Mutating a helical minibinder against a bacterial alkyltransferase-like protein

The site on this target, bacterial alkyltransferase-like protein 1, mixes two kinds of chemistry. Positively charged lysine and arginine side chains lie among tyrosines, a tryptophan and aliphatic residues, so a binder has to accommodate charge and cover nonpolar surface within the same small area.

Target sequence: MSVYNTIYEIVYQVPWGKVATYGQIAELANLGQKARLVGYALYKIPLETTEIPWHRVINAKGEISHSIWRKGTDYLQRSRLESEGIQFNSQGKINLSEYLWKPPV

Starting minibinder: QRLTEEEIDDLVEAIEYHLERNDYDEVMEILEAIGISPEVAKAAIVLFARGGGARDVIELFAENRDDPPEFQRLLEEIIEQQ

All structures and binding outcomes here are in silico predictions, with nothing measured. Each trial mutates the working design, the best so far, and is compared with it. At the start, the binder's first helix runs past target K34, R36, L37 and the S67 to K71 stretch, while its second helix faces target Y4, Y40, Y43, K44 and W69.

Trial 1 combines E13N in the first helix with E26F in the second. The modelled interface deteriorates sharply. Binder E13 normally lies against target K34 and R36 and hydrogen bonds to the backbone of R36 and L37. Binder E26 hydrogen bonds to target Y4 and Y40 and forms a salt bridge with K44. With both acids gone, no reliable binding pose emerges, and this trial cannot separate their effects.

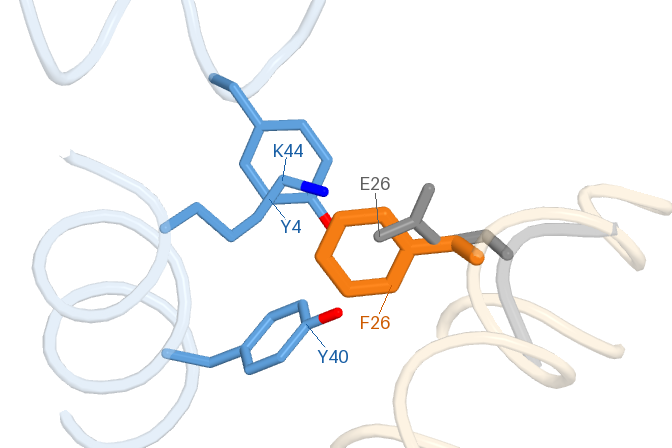
E26F overlaid on the earlier design's pose near Y4, Y40 and K44, with the old side chain gray, the new one orange and target residues blue. In every panel, a dashed line is a polar contact in that particular model; the text counts only contacts that most of the models share.

Trial 2 makes D9Y in the first helix, which is predicted to be very damaging. The aspartate rests against target R36 and pairs with its charge. The tyrosine variant cannot be placed with confidence, suggesting that a neutral ring is a poor substitute for that salt bridge.

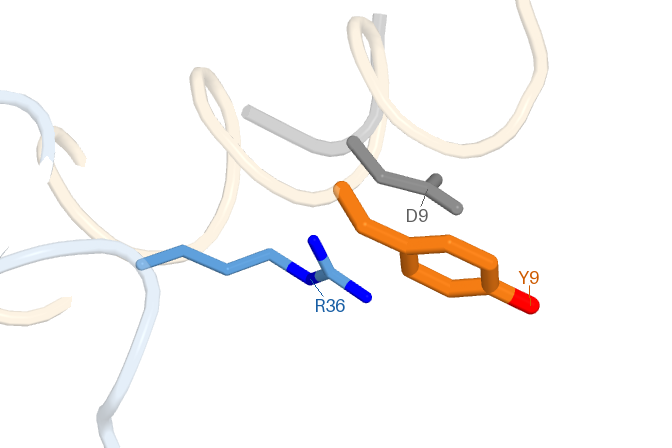
D9Y beside target R36.

Trial 3, A14M, underperforms badly in silico. The small alanine in the first helix sits against target Y40. The methionine variant has no dependable pose, perhaps because a long side chain does not fit where the two proteins approach so closely.

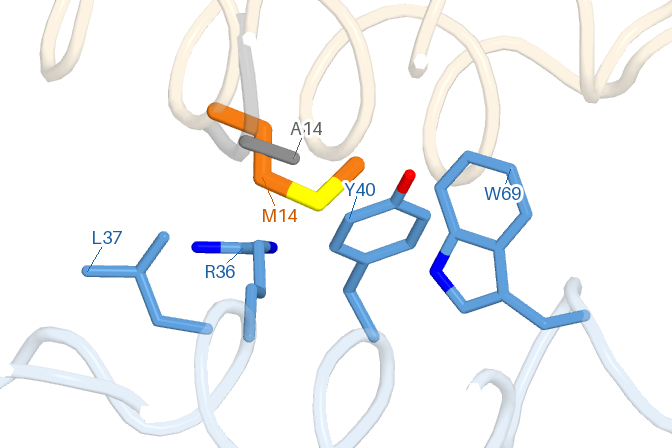
A14M with target R36, L37, Y40 and W69.

Trial 4 pairs E7Q with E26K, and the modelled interface deteriorates severely. Binder E7, in the first helix, touches target I68 and forms a salt bridge with K71. The mutations neutralize that acid and reverse the charge facing target K44. The binding mode becomes uncertain, and either change could contribute.

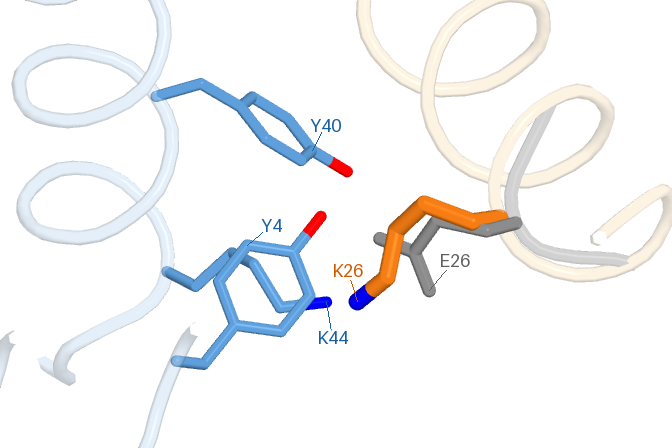
E26K overlaid on the earlier design's pose, with target Y4, Y40 and K44.

Trial 5 takes E26F alone. It is predicted to be very harmful. Phenylalanine can neither hydrogen bond to the hydroxyls of target Y4 and Y40 nor pair with K44, and again no convincing pose results. This mutation is enough to produce a loss like that in trial 1, so the effect of E13N remains unknown.

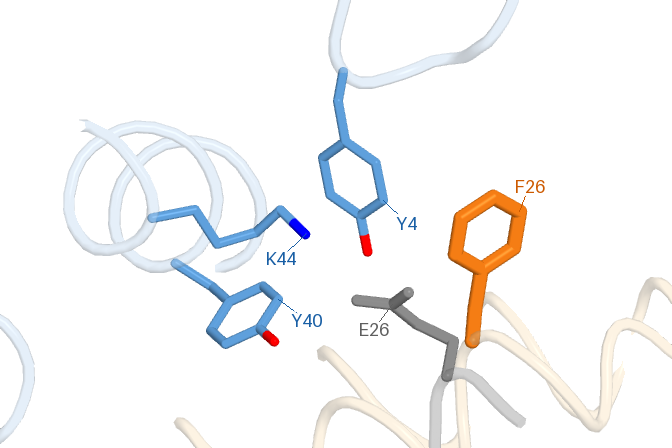
E26F among target Y4, Y40 and K44.

Trial 6 makes I30L in the second helix, and the variant underperforms in silico. Isoleucine leans on target Y40, whereas the leucine variant settles into no trustworthy arrangement. The two are equal in size and similarly nonpolar, so the position of the branch may matter, though the contacts do not establish this.

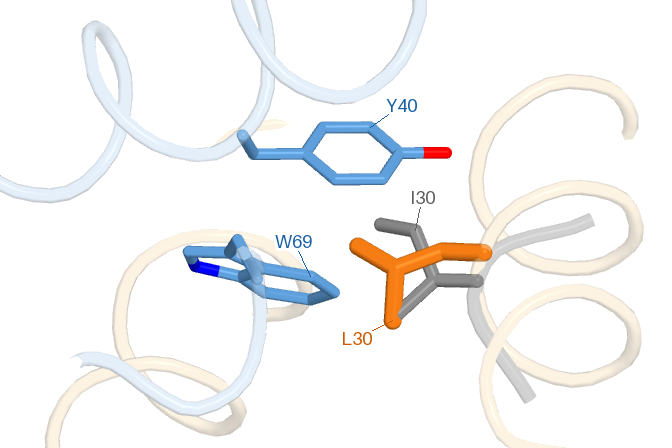
I30L near target Y40 and W69.

Trial 7 isolates E7Q, which is predicted to be damaging. Glutamine keeps the glutamate's shape but lacks the charge that pairs with target K71, a likely reason the pose becomes uncertain. The loss is smaller than in trial 4, implying that E26K adds harm of its own there.

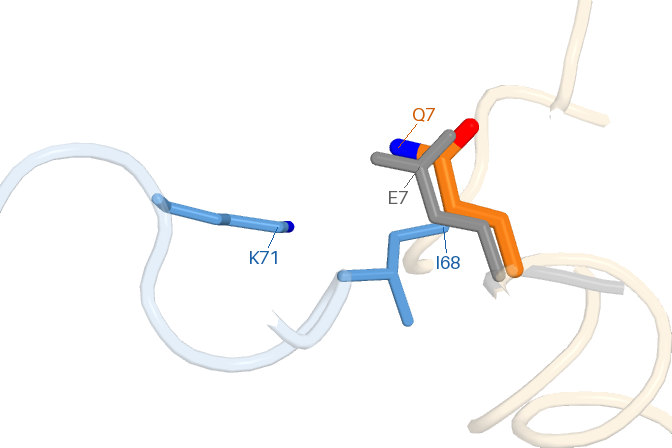
E7Q beside target I68 and K71.

Trial 8 introduces G52N in a binder loop. The modelled interface improves. Neither glycine nor asparagine makes a lasting contact with the target, so the contacts do not explain the gain. G52N enters the working design.

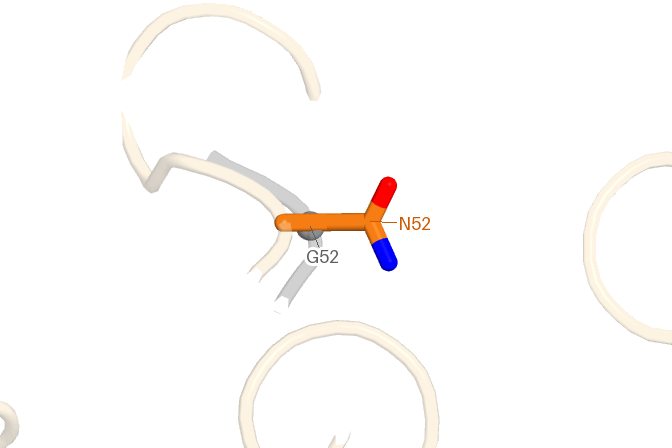
G52N, with no target residue near enough to draw.

Trial 9, I30W, is predicted to be highly damaging. A large, rigid indole replaces the isoleucine against target Y40, and the complex can no longer be modelled with confidence. Crowding beside Y40 and W69 is a plausible cause.

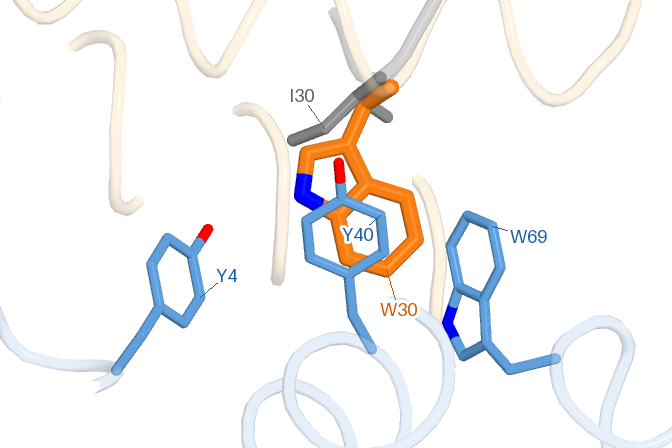
I30W overlaid on the earlier design's pose, with target Y4, Y40 and W69.

Trial 10 makes A14P, which outperforms the working design by a wide margin in silico. Proline keeps alanine's contact with target Y40 and also reaches L37. Nearby, binder D10 gains a backbone hydrogen bond to target W69, while binder E6 loses its backbone hydrogen bond and salt bridge to R36.

Proline usually disrupts helices because it has no amide hydrogen to donate to the residue four places earlier. Here that residue is D10, whose carbonyl may thus be freed for W69. The compact ring may also fill a space too shallow for methionine. A14P joins G52N in the working design.

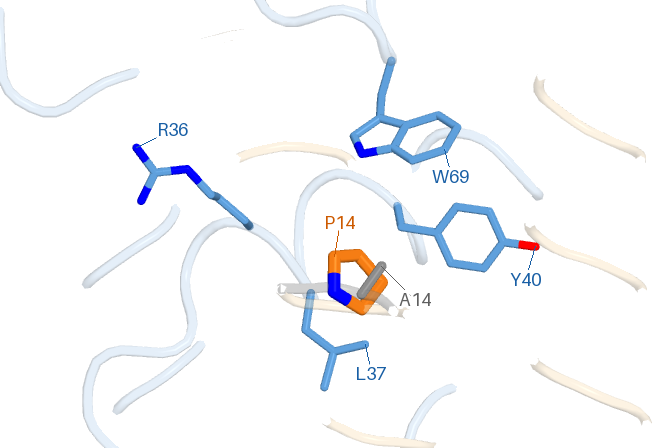
A14P with target R36, L37, Y40 and W69.

Trial 11 makes D10I in the first helix, and the modelled interface deteriorates greatly. The aspartate forms a salt bridge with target R36, touches S67 and I68, and makes hydrogen bonds involving the I68 backbone and W69. Isoleucine touches R36, S67 and W69 but keeps none of the polar bonds. Binder E7 also loses its salt bridge to K71, and D9 no longer rests on R36. The aspartate appears to organize this whole region.

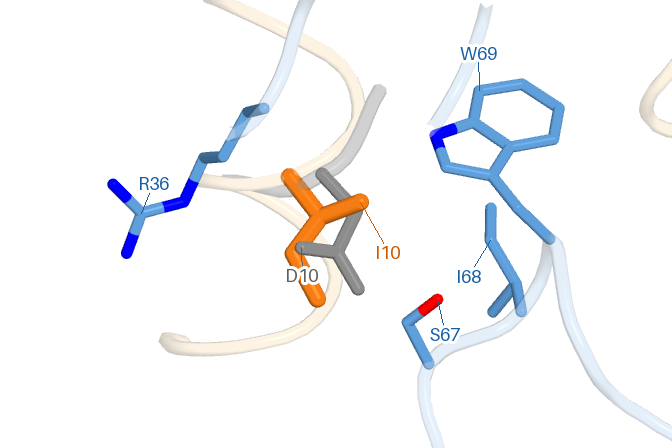
D10I among target R36, S67, I68 and W69.

Trial 12, E13R, is predicted to be very harmful. The glutamate's hydrogen bonds to the backbone of target R36 and L37 vanish, as does its contact with K34. Arginine still touches R36, but brings like charges together. Binder Y17 loses target L31, and a restored salt bridge from binder E6 to R36 does not compensate.

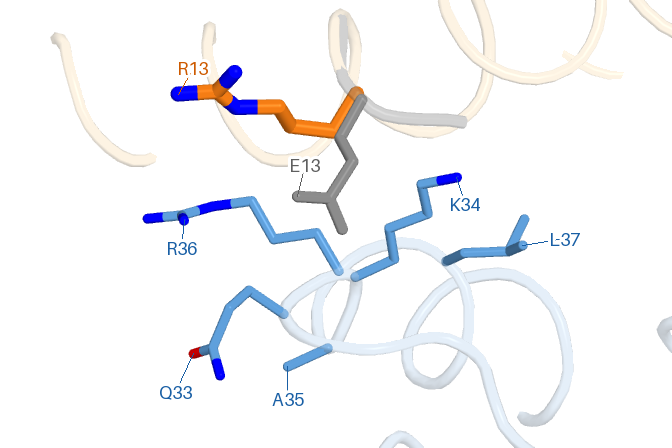
E13R beside target Q33, K34, A35, R36 and L37.

Trial 13 makes E29Q in the second helix and is predicted to be tolerated, with essentially no change. The salt bridge to target K44 becomes a hydrogen bond, so a neutral polar partner seems sufficient here. The working design keeps E29.

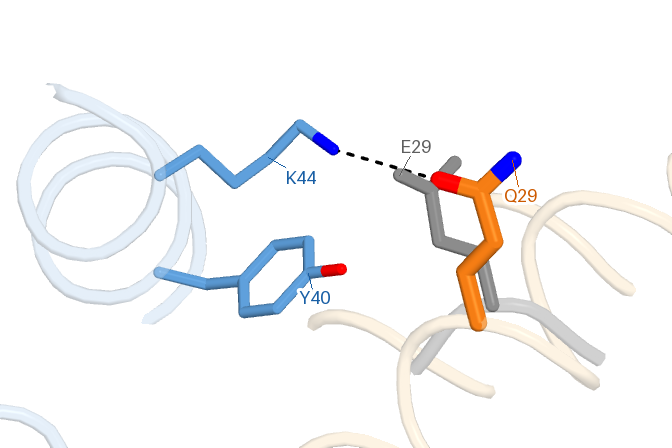
E29Q near target Y40 and K44.

Trial 14, E13F, underperforms heavily in silico. Phenylalanine touches target R36 but cannot make the glutamate's backbone hydrogen bonds. Binder P14 loses contact with L37, although binder E20 picks up a salt bridge to K34. Since this side chain is neutral, repulsion is probably only part of the problem with arginine.

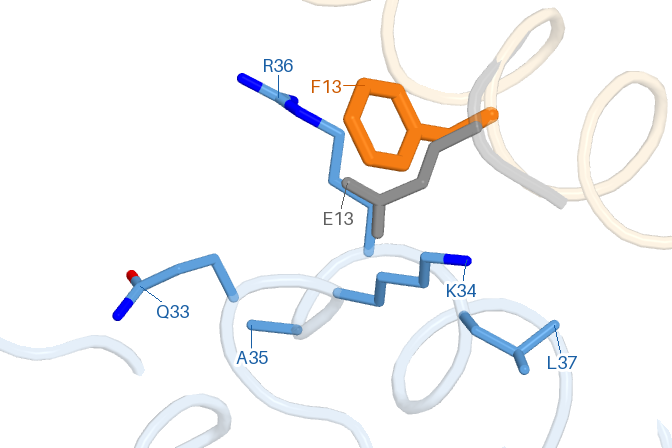
E13F beside target Q33, K34, A35, R36 and L37.

Trial 15 makes E13D, and the modelled interface deteriorates steeply. Aspartate retains the charge, the contacts with target K34 and R36, and the hydrogen bond to the R36 backbone, but misses the L37 backbone. The salt bridge from binder E20 to K34 appears again without rescuing the result. These target residues lie at the start of a helix, where exposed amide groups favor an acceptor, and glutamate's extra carbon probably provides the reach to cap them fully.

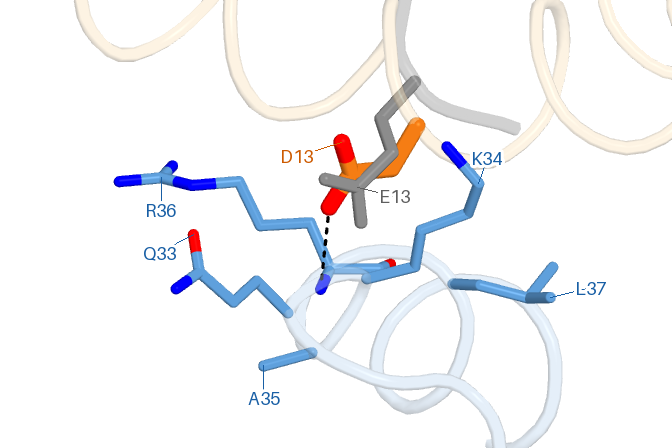
E13D beside target Q33, K34, A35, R36 and L37.

Trial 16 makes Y17E in the first helix, which is predicted to be harmful. The tyrosine spreads across target V3, L31, K34 and L37. Glutamate keeps K34 and L37 and adds a salt bridge to K34, but leaves V3 and L31 behind. Covering this nonpolar patch seems worth more than another charge pair.

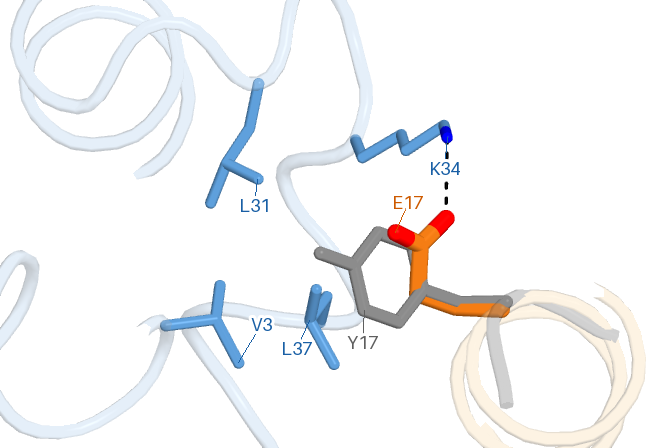
Y17E with target V3, L31, K34 and L37.

Trial 17, I30Q, is predicted to be harmless, though no better. In the working design, isoleucine now touches target W69 as well as Y40. Glutamine keeps only Y40, while binder E26 loses its salt bridge to K44 and binder A33 loses Y43. The contacts do not explain why these losses cost so little. Position 30 apparently need not be nonpolar, but leucine and tryptophan were tried before A14P, which limits the comparison. I30 stays.

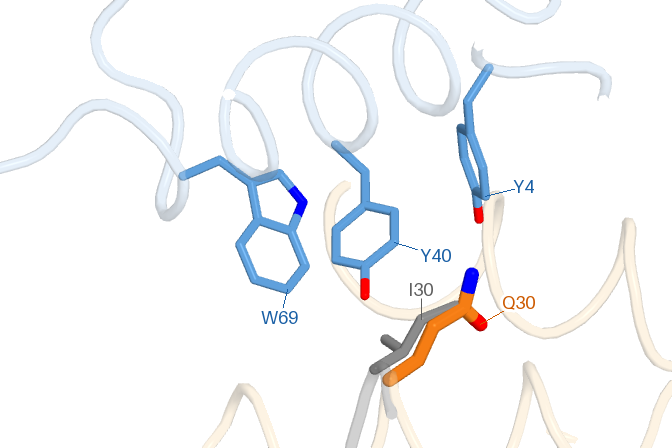
I30Q near target Y4, Y40 and W69.

Trial 18 combines D25S in the second helix with A44T in the third. The pair is predicted to be advantageous. Neither binder position contacts the target consistently, before or after, so the gain has no evident explanation and cannot be assigned to either mutation. Both are carried forward.

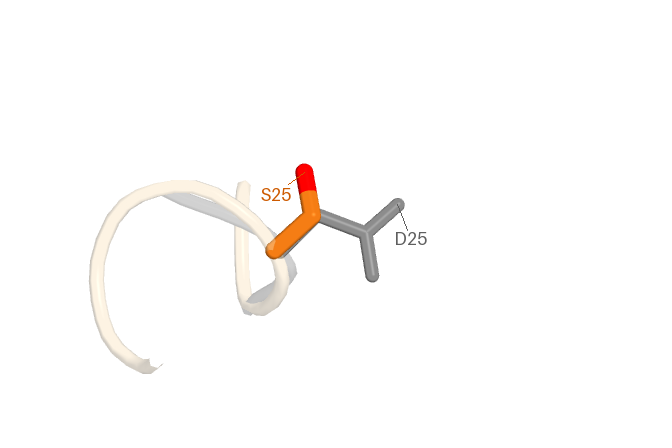
D25S, with no target residue near enough to draw.

The best design overall carries A14P, D25S, A44T and G52N. It has a confidently modelled interface and far outperforms the starting design in silico.

Final minibinder: QRLTEEEIDDLVEPIEYHLERNDYSEVMEILEAIGISPEVAKATIVLFARGNGARDVIELFAENRDDPPEFQRLLEEIIEQQ

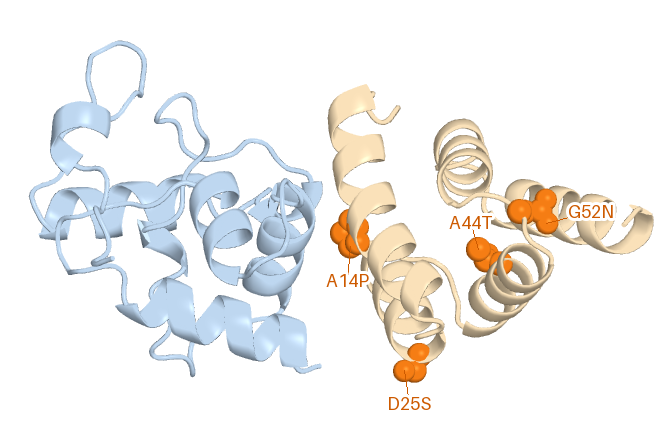
The final complex, with the target pale blue, the binder pale orange and the side chains that differ from the start as orange spheres.

For this target, the predictions favor a first helix with precisely placed acids: E7 facing target K71, D9 facing R36, and D10 linking R36 to the S67 to W69 stretch. Binder position 13 favors glutamate specifically, which in the final model hydrogen bonds to the backbone of target A35, R36 and L37. Between and beyond these acids, the predictions favor a compact proline at 14 against target L37 and Y40, and a tyrosine at 17 over V3, L31 and L37. Binder L11, H18, A33 and I34 also contact the target but remain untested.

On the second helix, glutamate is favored at 26, although only its hydrogen bond to target Y4 persists in the final model. Position 29 accepts an acid or an amide opposite K44, and position 30 accepts isoleucine or glutamine against Y40. The predictions argue against neutralizing the acids at 7, 9, 10 and 26, shortening or reversing the one at 13, placing methionine at 14 or leucine or tryptophan at 30, and trading the ring at 17 for a salt bridge.